The target was a BrnT family toxin from Pseudomonadota, possibly a single domain of it, and the binder was an antibody Fv. All structures and outcomes here were computed, with changes in binding inferred from models of the complex rather than measured.

Target: MDIEYDPAKDLANLAKHGLSLARAAELDVRAYIADDRFSEPRFRLYGYIDGEACCVAGTMRGETIRVISLRRAHAKEMRRYV

Starting design: VH: QVQLQQSDAELVKPGASVKISCKASGYKGNVYSMHWVKQKPEQGLEWIGYIIPVMDMIKYNEKFKGKATLTADKSSSTAYMQLNSLTSEDSAVYFCKMNPEKYWGQGTTLTVSS VL: DIVMTQSQKFMSTSLGNRVSVTCKASQNIGKYLAWFQQKPGQSPKTLIYSATTRKSGVPDRFTGSGSGTDFTLTINNVQSEDLAEYFCQQSYSDVSTFGGGTKLEIK

Computed backbone of the complex, before any changes:
């Protein structure tokens, strides 16, 4: 997938979650959860990176996904959404 | 490596509808957007809209709402664009374009003839 | 809609020269700009995306520059196969738009 991200947020995500935002491009997406409460459309993508359950939070910028965060997904999230 | 194969040229009468297909092959991921672009002879390119199949997300250029309908079949990696209520102004070459990878389909020529 | 203006509709040059194709956006689009090449009777081919990133397989004599509102595609050491029309496209806004095109002739 085509992604972009703020380098400062990438450093923060790496420190907090042990994952670079760049790895969001590797996600094998299994579920999409829209969040329409905001004027800026936000969403979460659940899926797998190298067999590990992960969640990408992002928004659209034109035709590119702007990645806000990347973390490992909890098992109950995977059961609920995937 | 990525290839986009579009359906054959169409010759249709005013008032009809047509459905153009774009089949993707060679892409290894499952998150992509399929864009549609109109090109008339001696005129510029116009962006029609995109679909992101895995997200069920569709965005239209306002000019083409009601004219174009974008759909996709995830299992066959095929995107579709239906054009309705055809007039001579719809005669053009229509391209699909895939993001990521930045590849273009070969184009589908639509001729609307009275 | 964001208007993309290519002020030169037609350009002529000689083999080996350097040419610059310009594109101006009606508002700041950051680096959300792509350049395409279209040869007669063919589909467009992506040359540059994100204003400056060359697509894989594109010769390094094609370079993109600029950000914000003013963008340039530079073709160094022009070759005979560079006879084509060149378009810019912004993908910053929800509605993507193209420049009107610049036809390059090689004499």
């Amino acid at each position: 997938m085509d992604i972009e991200y703020d380098p400062a947020k990438d450093l923060a995500n790496l420190a907090k979650h042990g994952l670079s935002l760049a790895r969001a491009a590797e996600l094998d997406v299994r579920a999409y959860i829209a969040d329409d409460r905001f004027s800026e459309p936000r969403f979460r993508l659940y899926g797998y990176i190298d067999g590990e359950a992960c969640c990408v939070a992002g928004t659209m910028r034109g035709e590119t996904i702007r990645v806000i965060s990347l973390r490992r997904a909890h098992a109950k999230e995977m059961r609920r959404y995937v | 490596q990525v290839q986009l194969q579009q359906s054959d040229a169409e010759l249709v009468k005013p008032g009809a509808s047509v459905k153009i297909s774009c089949k993707a092959s060679g892409y290894k991921g499952n998150v992509y957007s399929m864009h549609w672009v109109k090109q008339k002879p001696e005129q510029g390119l116009e962006w029609i809209g995109y679909i992101i199949p895995v997200m069920d997300m569709i965005k239209y250029n306002e000019k083409f709402k009601g004219k174009a309908t974008l759909t996709a079949d995830k299992s066959s990696s095929t995107a579709y664009m239906q054009l309705n209520s055809l007039t001579s102004e719809d005669s053009a070459v229509y391209f699909c374009k895939m993001n990521p990878e930045k590849y273009w389909g070969q184009g589908t020529t639509l001729t609307v003839s009275s | 809609d964001i208007v993309m203006t290519q002020s030169q509709k037609f350009m002529s040059t000689s083999l080996g020269n350097r040419v610059s194709v310009t594109c101006k956006a009606s508002q700041n689009i950051g680096k959300y700009l792509a350049w395409f090449q279209q040869k007669p009777g063919q589909s467009p081919k992506t040359l540059i995306y994100s204003a400056t990133t060359r697509k894989s397989g594109v010769p390094d004599r094609f370079t993109g520059s600029g950000s914000g509102t003013d963008f340039t595609l530079t073709i160094n050491n022009v070759q005979s196969e560079d006879l084509a029309e060149y378009f810019c496209q912004q993908s910053y806004s929800d509605v993507s738009t193209f420049g009107g095109g610049t036809k390059l002739e090689i004499k």

Numbering runs sequentially along each chain, not by an antibody convention. Binder residues are marked VH or VL.

The starting design sat across several target strands and neighbouring loops. In CDR-H2, VH Ile52, Val54, Met55 and Met57 covered a hydrophobic patch formed by target Val29, Tyr32, Phe43, Leu45 and Met60. CDR-H1 reached target Met1, Asp28 and Val29, while CDR-H3 met target Met1, Asp2 and Glu63. The light chain touched target Glu4, Arg61 and Glu63.

## Variant 1

VH S33I/E101K with VL S91G increased predicted affinity. In CDR-L3, VL Ser91 had rested against target Glu63, whereas glycine formed a backbone-to-backbone hydrogen bond with it, perhaps because losing the side chain allowed a closer approach. VH Ile33 added slight contact with target Met60 and Glu63, and the VH Lys102 salt bridge moved from target Asp2 to Glu63. VH Lys101 had no steady partner, although the charge reversal may suit this acidic surface. The swaps could not be credited separately, and all were carried forward.

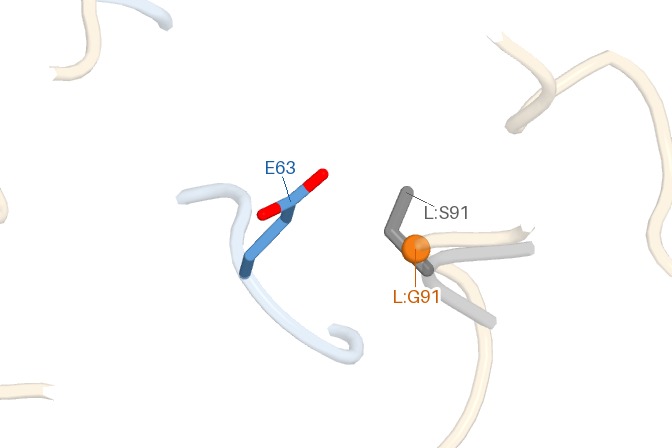
VL S91G beside target Glu63, with the old side chain in gray, the new one in orange and target residues in blue. Throughout, dashed lines are the polar contacts of just the one model drawn; the discussion ignores those that don't recur across predictions.

## Variant 2

With VH Y50I/V54A and VL Y92S, the modelled interaction became much weaker than in variant 1, and no reliable pose emerged. VH Tyr50 had grazed target Met60 and Gly62, VH Val54 had lain against target Val29, and VL Tyr92 against target Arg61. Every swap shortened a side chain, so lost packing is a plausible cause. Variant 1 remained the best design so far.

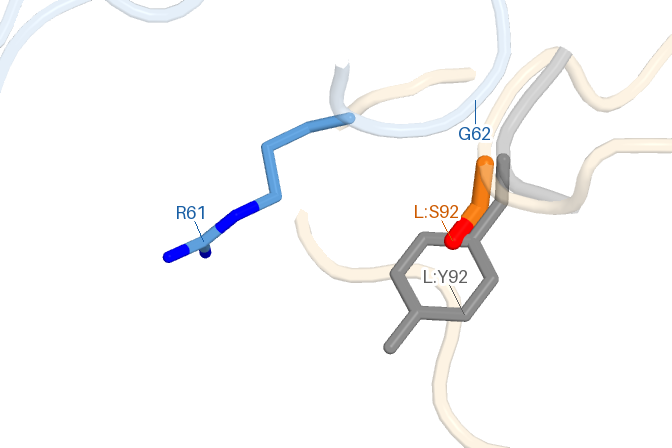
VL Y92S with target Arg61 and Gly62.

## Variant 3

VH Y27Q/Y50F with VL G91E was predicted to bind far more weakly, with an uncertain pose, and was dropped. The VH tyrosines had made only light contact, at target Met1, Met60 and Gly62. VL Gly91 had bonded to the backbone of target Glu63, so a glutamate there may have brought both crowding and like-charge repulsion.

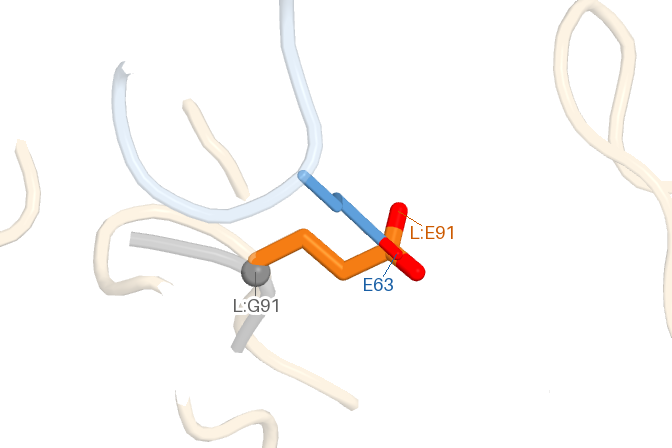
VL G91E near target Glu63, with the variant overlaid on the earlier design's pose.

## Variant 4

The combination of VH N30R/N99K and VL Y32L was computed to be highly unfavorable. Its placement was doubtful, and it was not kept. VH Asn30 had hydrogen-bonded to target Asp28 and the Val29 backbone, and VL Tyr32 to target Glu4. Leucine cannot make that side-chain bond, and arginine may overreach the partners of a short amide. VH Lys99 offered a complementary charge near target Asp2 and Glu63, but that was not enough to rescue the set.

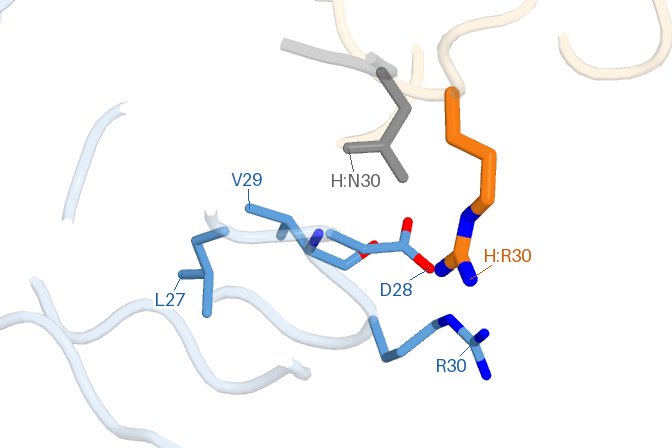
VH N30R near target Leu27, Asp28, Val29 and Arg30, superposed on the earlier design's pose.

## Variant 5

Predicted affinity fell sharply with VH I52E and VL Y92N/S93T, which gave no dependable pose and were discarded. VH Ile52 had packed against target Met60, where a carboxylate would probably be costly to bury. VL Asn92 lacked the ring that had lain along target Arg61, while VL Ser93 had only brushed target Gly62.

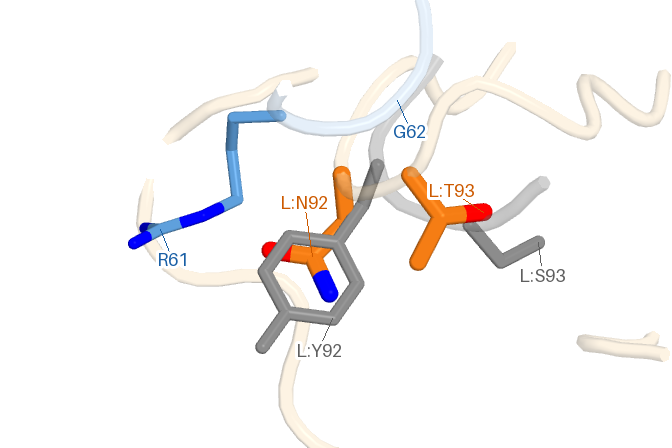
VL Y92N/S93T near target Arg61 and Gly62, with the variant placed on the earlier design's pose.

## Variant 6

VH N30W/M57L/P100H was predicted to destabilize the complex greatly, leaving the binder's position unresolved. Tryptophan replaced the amide bonded to target Asp28 and Val29. Branched leucine may have fitted target Tyr32 and Met60 less well than flexible methionine, and histidine removed the rigid CDR-H3 proline that had rested on target Asp2. Variant 1 stayed in place.

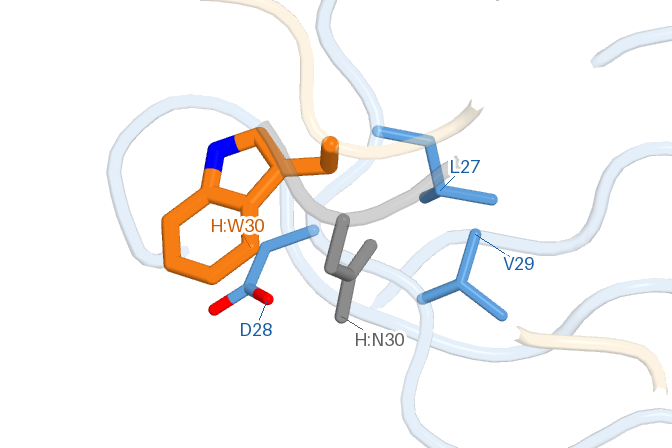
VH N30W with target Leu27, Asp28 and Val29.

## Variant 7

Introducing VH V31M/H35Y/N99R made the modelled interaction far weaker, without a trustworthy pose, and the swaps were set aside. VH Val31 had nestled against target Met1 and Val29, VH His35 had hydrogen-bonded to target Glu63, and VH Asn99 had skimmed target Asp2 and Glu63. All the replacements were larger, which suggests crowding.

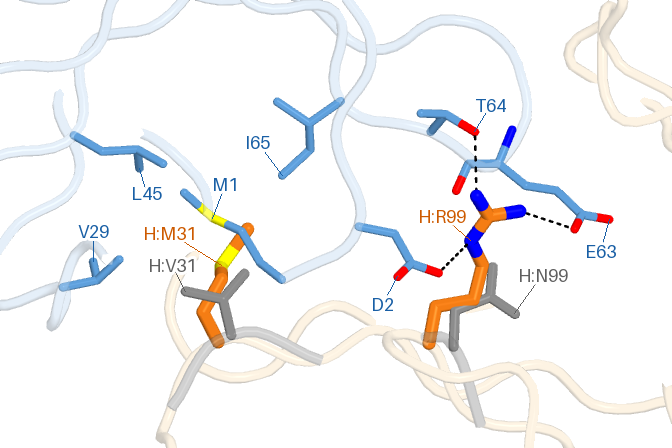
VH N99R and V31M with target Met1, Asp2, Val29, Leu45, Glu63, Thr64 and Ile65.

## Variant 8

For VH Y50Q with VL Y32W/G91P, predicted affinity decreased steeply and the pose was unreliable, so variant 1 was retained. Proline has no backbone NH and restricts the chain, either of which could disturb the bond between VL Gly91 and target Glu63. VL Trp32 stayed aromatic but lacked the hydroxyl suited to target Glu4. VH Gln50 removed a ring bordering target Met60 and Gly62.

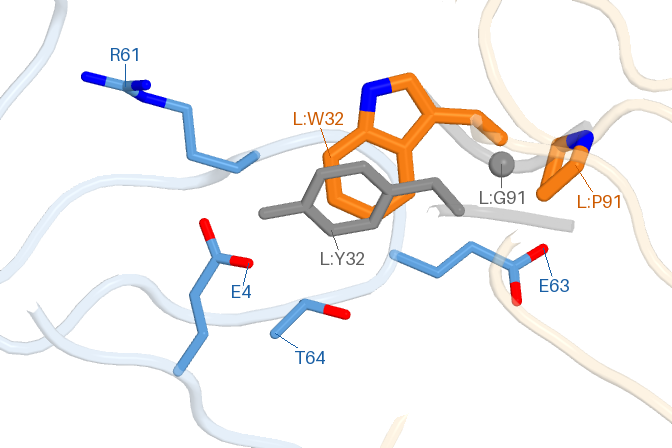
VL Y32W/G91P with target Glu4, Arg61, Glu63 and Thr64.

## Variant 9

VH N99S/P100F with VL K55Q was computed to be strongly unfavorable, could not be placed with confidence, and was not adopted. VH Asn99 had made only marginal contact, and VL Lys55 in CDR-L2 had no steady partner. The clearest contact at risk was that of VH Pro100 with target Asp2, where phenylalanine would add bulk and free the loop's backbone.

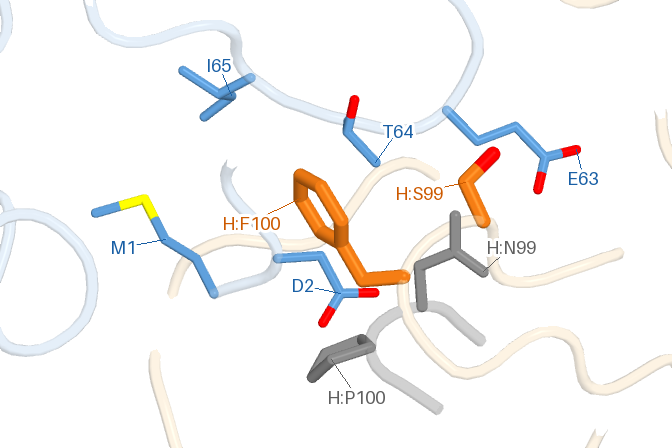
VH N99S/P100F with target Met1, Asp2, Glu63, Thr64 and Ile65.

## Variant 10

VH G29S/N99S/K102Y was predicted to bind more tightly than variant 1. Where glycine had made no steady contact, VH Ser29 lay against target Met1 and hydrogen-bonded to its backbone. VH Ser99 did the same with target Glu63, and VH Tyr102 replaced the lysine's salt bridge to Glu63 with a hydrogen bond. VH Tyr27 gained packing and hydrogen bonds with target Asp2, while VL Tyr92 lost its contacts with target Arg61 and Gly62.

Small hydroxyl side chains seem well suited to approaching the target's backbone, though no swap was isolated. Since N99S also appeared in variant 9, its companions there were the likelier problem. This became the best design so far.

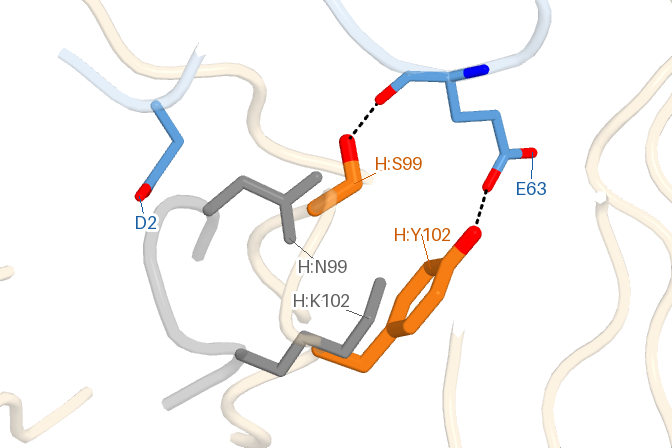
VH N99S/K102Y with target Asp2 and Glu63.

## Variant 11

VH S29N weakened the modelled interaction relative to variant 10. Asparagine lost the serine's hydrogen bond and packing with target Met1, and nearby VH Tyr27 let go of target Asp2. New contacts from VH Ile33, His35 and Ser99 to target Glu63 did not compensate. The short serine probably helps seat CDR-H1 against the target's N-terminus, and it was retained.

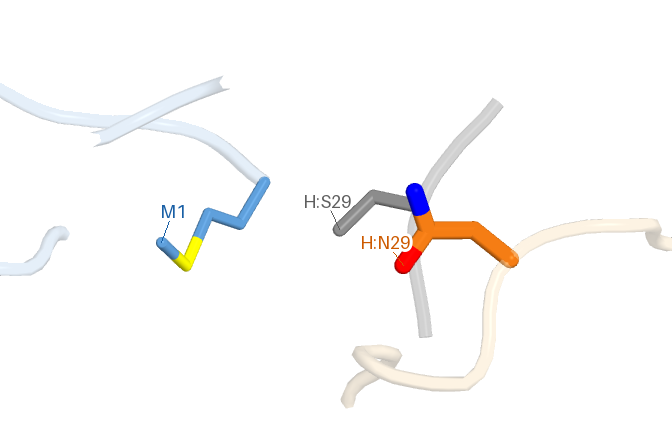
VH S29N beside target Met1.

## Variant 12

A large drop in predicted affinity followed VH N30Q/P100A/Y102R, along with an indeterminate pose. Glutamine kept the amide that had engaged target Asp28 and Val29 but lengthened its reach. Alanine gave up the proline ring lying against target Asp2 and Thr64. Arginine could in principle pair with target Glu63, as lysine had, so the other swaps may have mattered more. Variant 10 still stood.

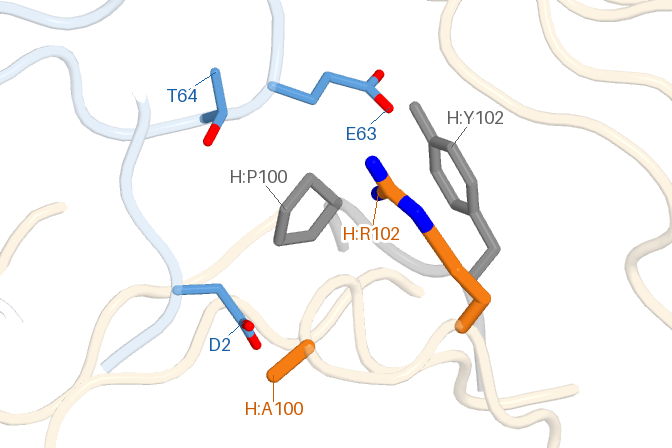
VH P100A/Y102R near target Asp2, Glu63 and Thr64, overlaid on the earlier design's pose.

## Variant 13

VH Y32K was predicted to stabilize the complex relative to variant 10. Neither residue at this CDR-H1 position touched the target steadily, although neighbouring VH Ile33 shifted its packing from target Thr64 to Ile65. Direct contacts do not explain the gain, which might reflect loop adjustment or longer-range attraction to the acidic site. The swap was carried forward.

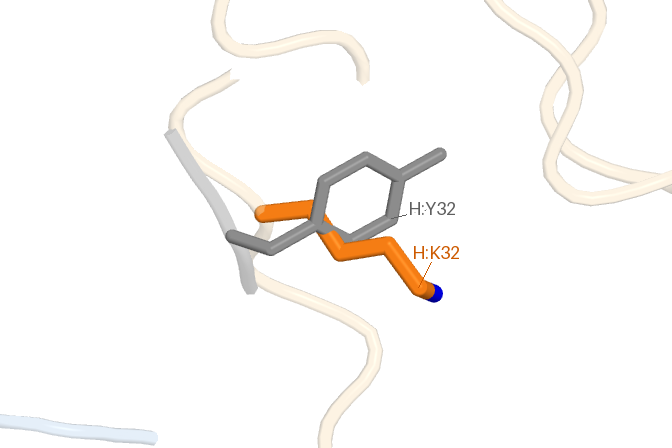
VH Y32K, with no target residue close enough to be drawn.

## Variant 14

VH Y27R was predicted to bind much more weakly than variant 13. Tyrosine had packed against target Asp2 and hydrogen-bonded to its side chain and backbone. Arginine, despite its complementary charge, only grazed target Met1 and Asp2. VH Ile33 and Ser99 also lost contacts with target Ile65 and Glu63, and new packing at target Glu63 and Arg61 did not make up for them. The tyrosine's shape and hydroxyl apparently mattered more than charge, and it stayed.

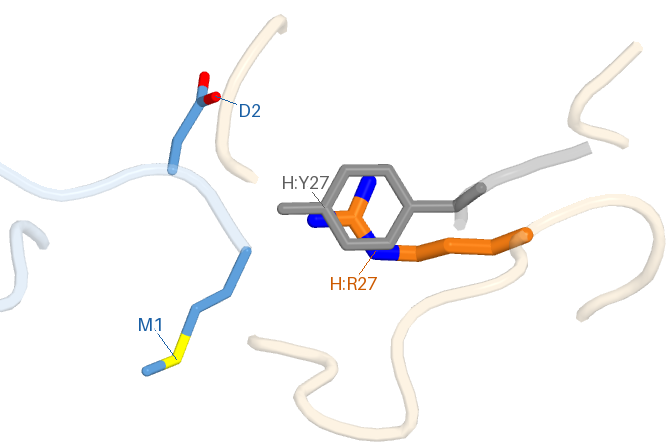
VH Y27R with target Met1 and Asp2.

## Variant 15

With VH Y27W/N30R/S99L, the modelled interaction was far weaker and no credible pose was found. Each swap replaced a residue that had hydrogen-bonded to the target, at Asp2, at Asp28 and Val29, and at Glu63 respectively. The bulkier replacements probably could not reproduce that close polar fit. Variant 13 remained the best design so far.

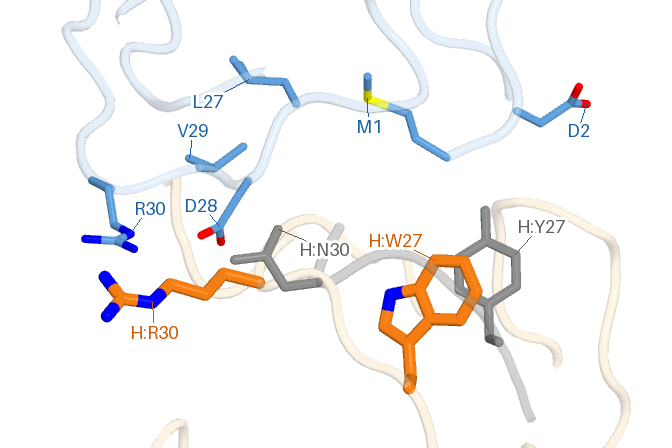
VH Y27W/N30R with target Met1, Asp2, Leu27, Asp28, Val29 and Arg30.

## Variant 16

VH Y27D/K97R with VL Y32F was computed to be very unfavorable and was not kept. VH Asp27 made no steady contact, plausibly repelled by target Asp2, and VH Ser29 lost target Met1. Lacking a hydroxyl, VL Phe32 left target Glu4 and rested against target Arg61 and Thr64. VH Arg97 formed a salt bridge with target Glu63, which lysine had only brushed, and other VH contacts gathered there. As in variants 11 and 14, gains at Glu63 did not offset losses that included the target's N-terminus.

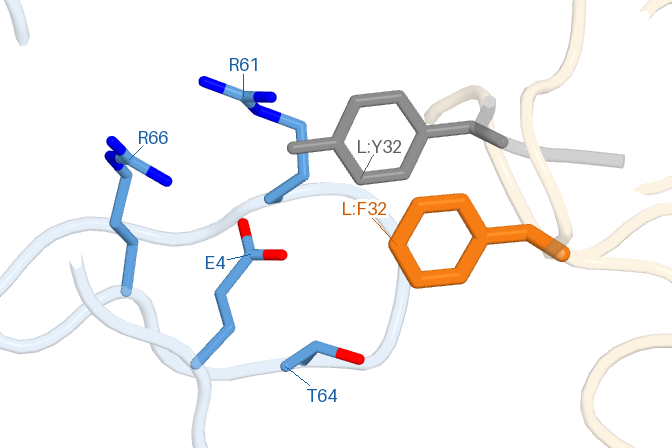
VL Y32F with target Glu4, Arg61, Thr64 and Arg66.

## Variant 17

VH I52R/K101L with VL Y32T greatly decreased predicted affinity and left the pose in doubt. Arginine put a charge where VH Ile52 had met target Met60. Leucine removed the salt bridge that VH Lys101 had by then formed with target Asp2, and VL Thr32 was probably too short to reach target Glu4. These swaps were dropped.

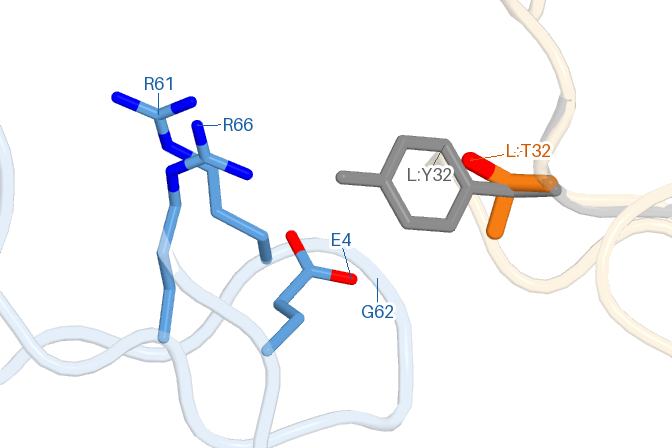
VL Y32T near target Glu4, Arg61, Gly62 and Arg66, superposed on the earlier design's pose.

## The final design and what the target wants

Variant 13 was the best overall, carrying VH G29S/Y32K/S33I/N99S/E101K/K102Y and VL S91G. It was predicted to bind far more tightly than the starting design, with a confidently modelled interface.

Final design: VH: QVQLQQSDAELVKPGASVKISCKASGYKSNVKIMHWVKQKPEQGLEWIGYIIPVMDMIKYNEKFKGKATLTADKSSSTAYMQLNSLTSEDSAVYFCKMSPKYYWGQGTTLTVSS VL: DIVMTQSQKFMSTSLGNRVSVTCKASQNIGKYLAWFQQKPGQSPKTLIYSATTRKSGVPDRFTGSGSGTDFTLTINNVQSEDLAEYFCQQGYSDVSTFGGGTKLEIK

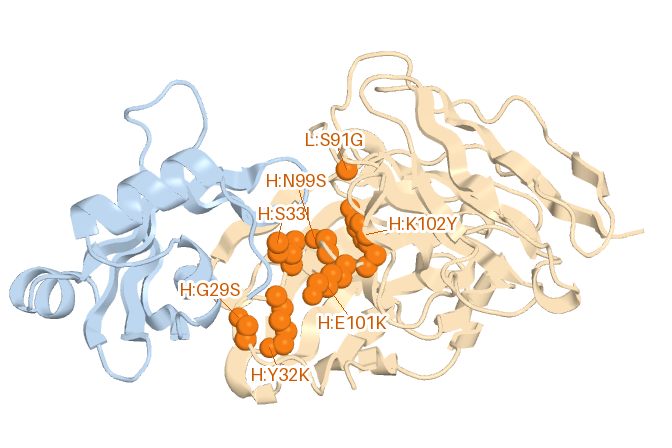
The whole final complex, with the target in pale blue, the binder in pale orange and side chains that differ from the start as orange spheres.

At the target's N-terminus, the predictions favored precise hydrogen bonding, with VH Tyr27 on Asp2 and VH Ser29 on the Met1 backbone. These positions had the clearest support from single swaps. VH Pro100 and Lys101 added packing and a salt bridge at target Asp2, VL Tyr32 bonded to target Glu4, and the short amide of VH Asn30 engaged target Asp28 and Val29. Lysine was also favored over tyrosine at VH 32, without direct contact.

Target Glu63 was held by neutral polar residues, VH Ser99 and Tyr102 and VL Gln89 and Ser96, together with VH His35 and the backbone of VL Gly91. The hydrophobic strand surface was matched by nonpolar VH Val31, Ile33, Ile52, Val54, Met55 and Met57.

The predictions argued against charge at VH 52, bulk at VH 99 or VL 91, longer side chains at VH 30, and replacing VH Tyr27, VH Pro100 or VL Tyr32. Most of these warnings came from combined swaps and remain tentative. Despite the site's acidity, the models favored positive charge only selectively, and not at the cost of a well-fitted hydrogen bond to the target's N-terminus.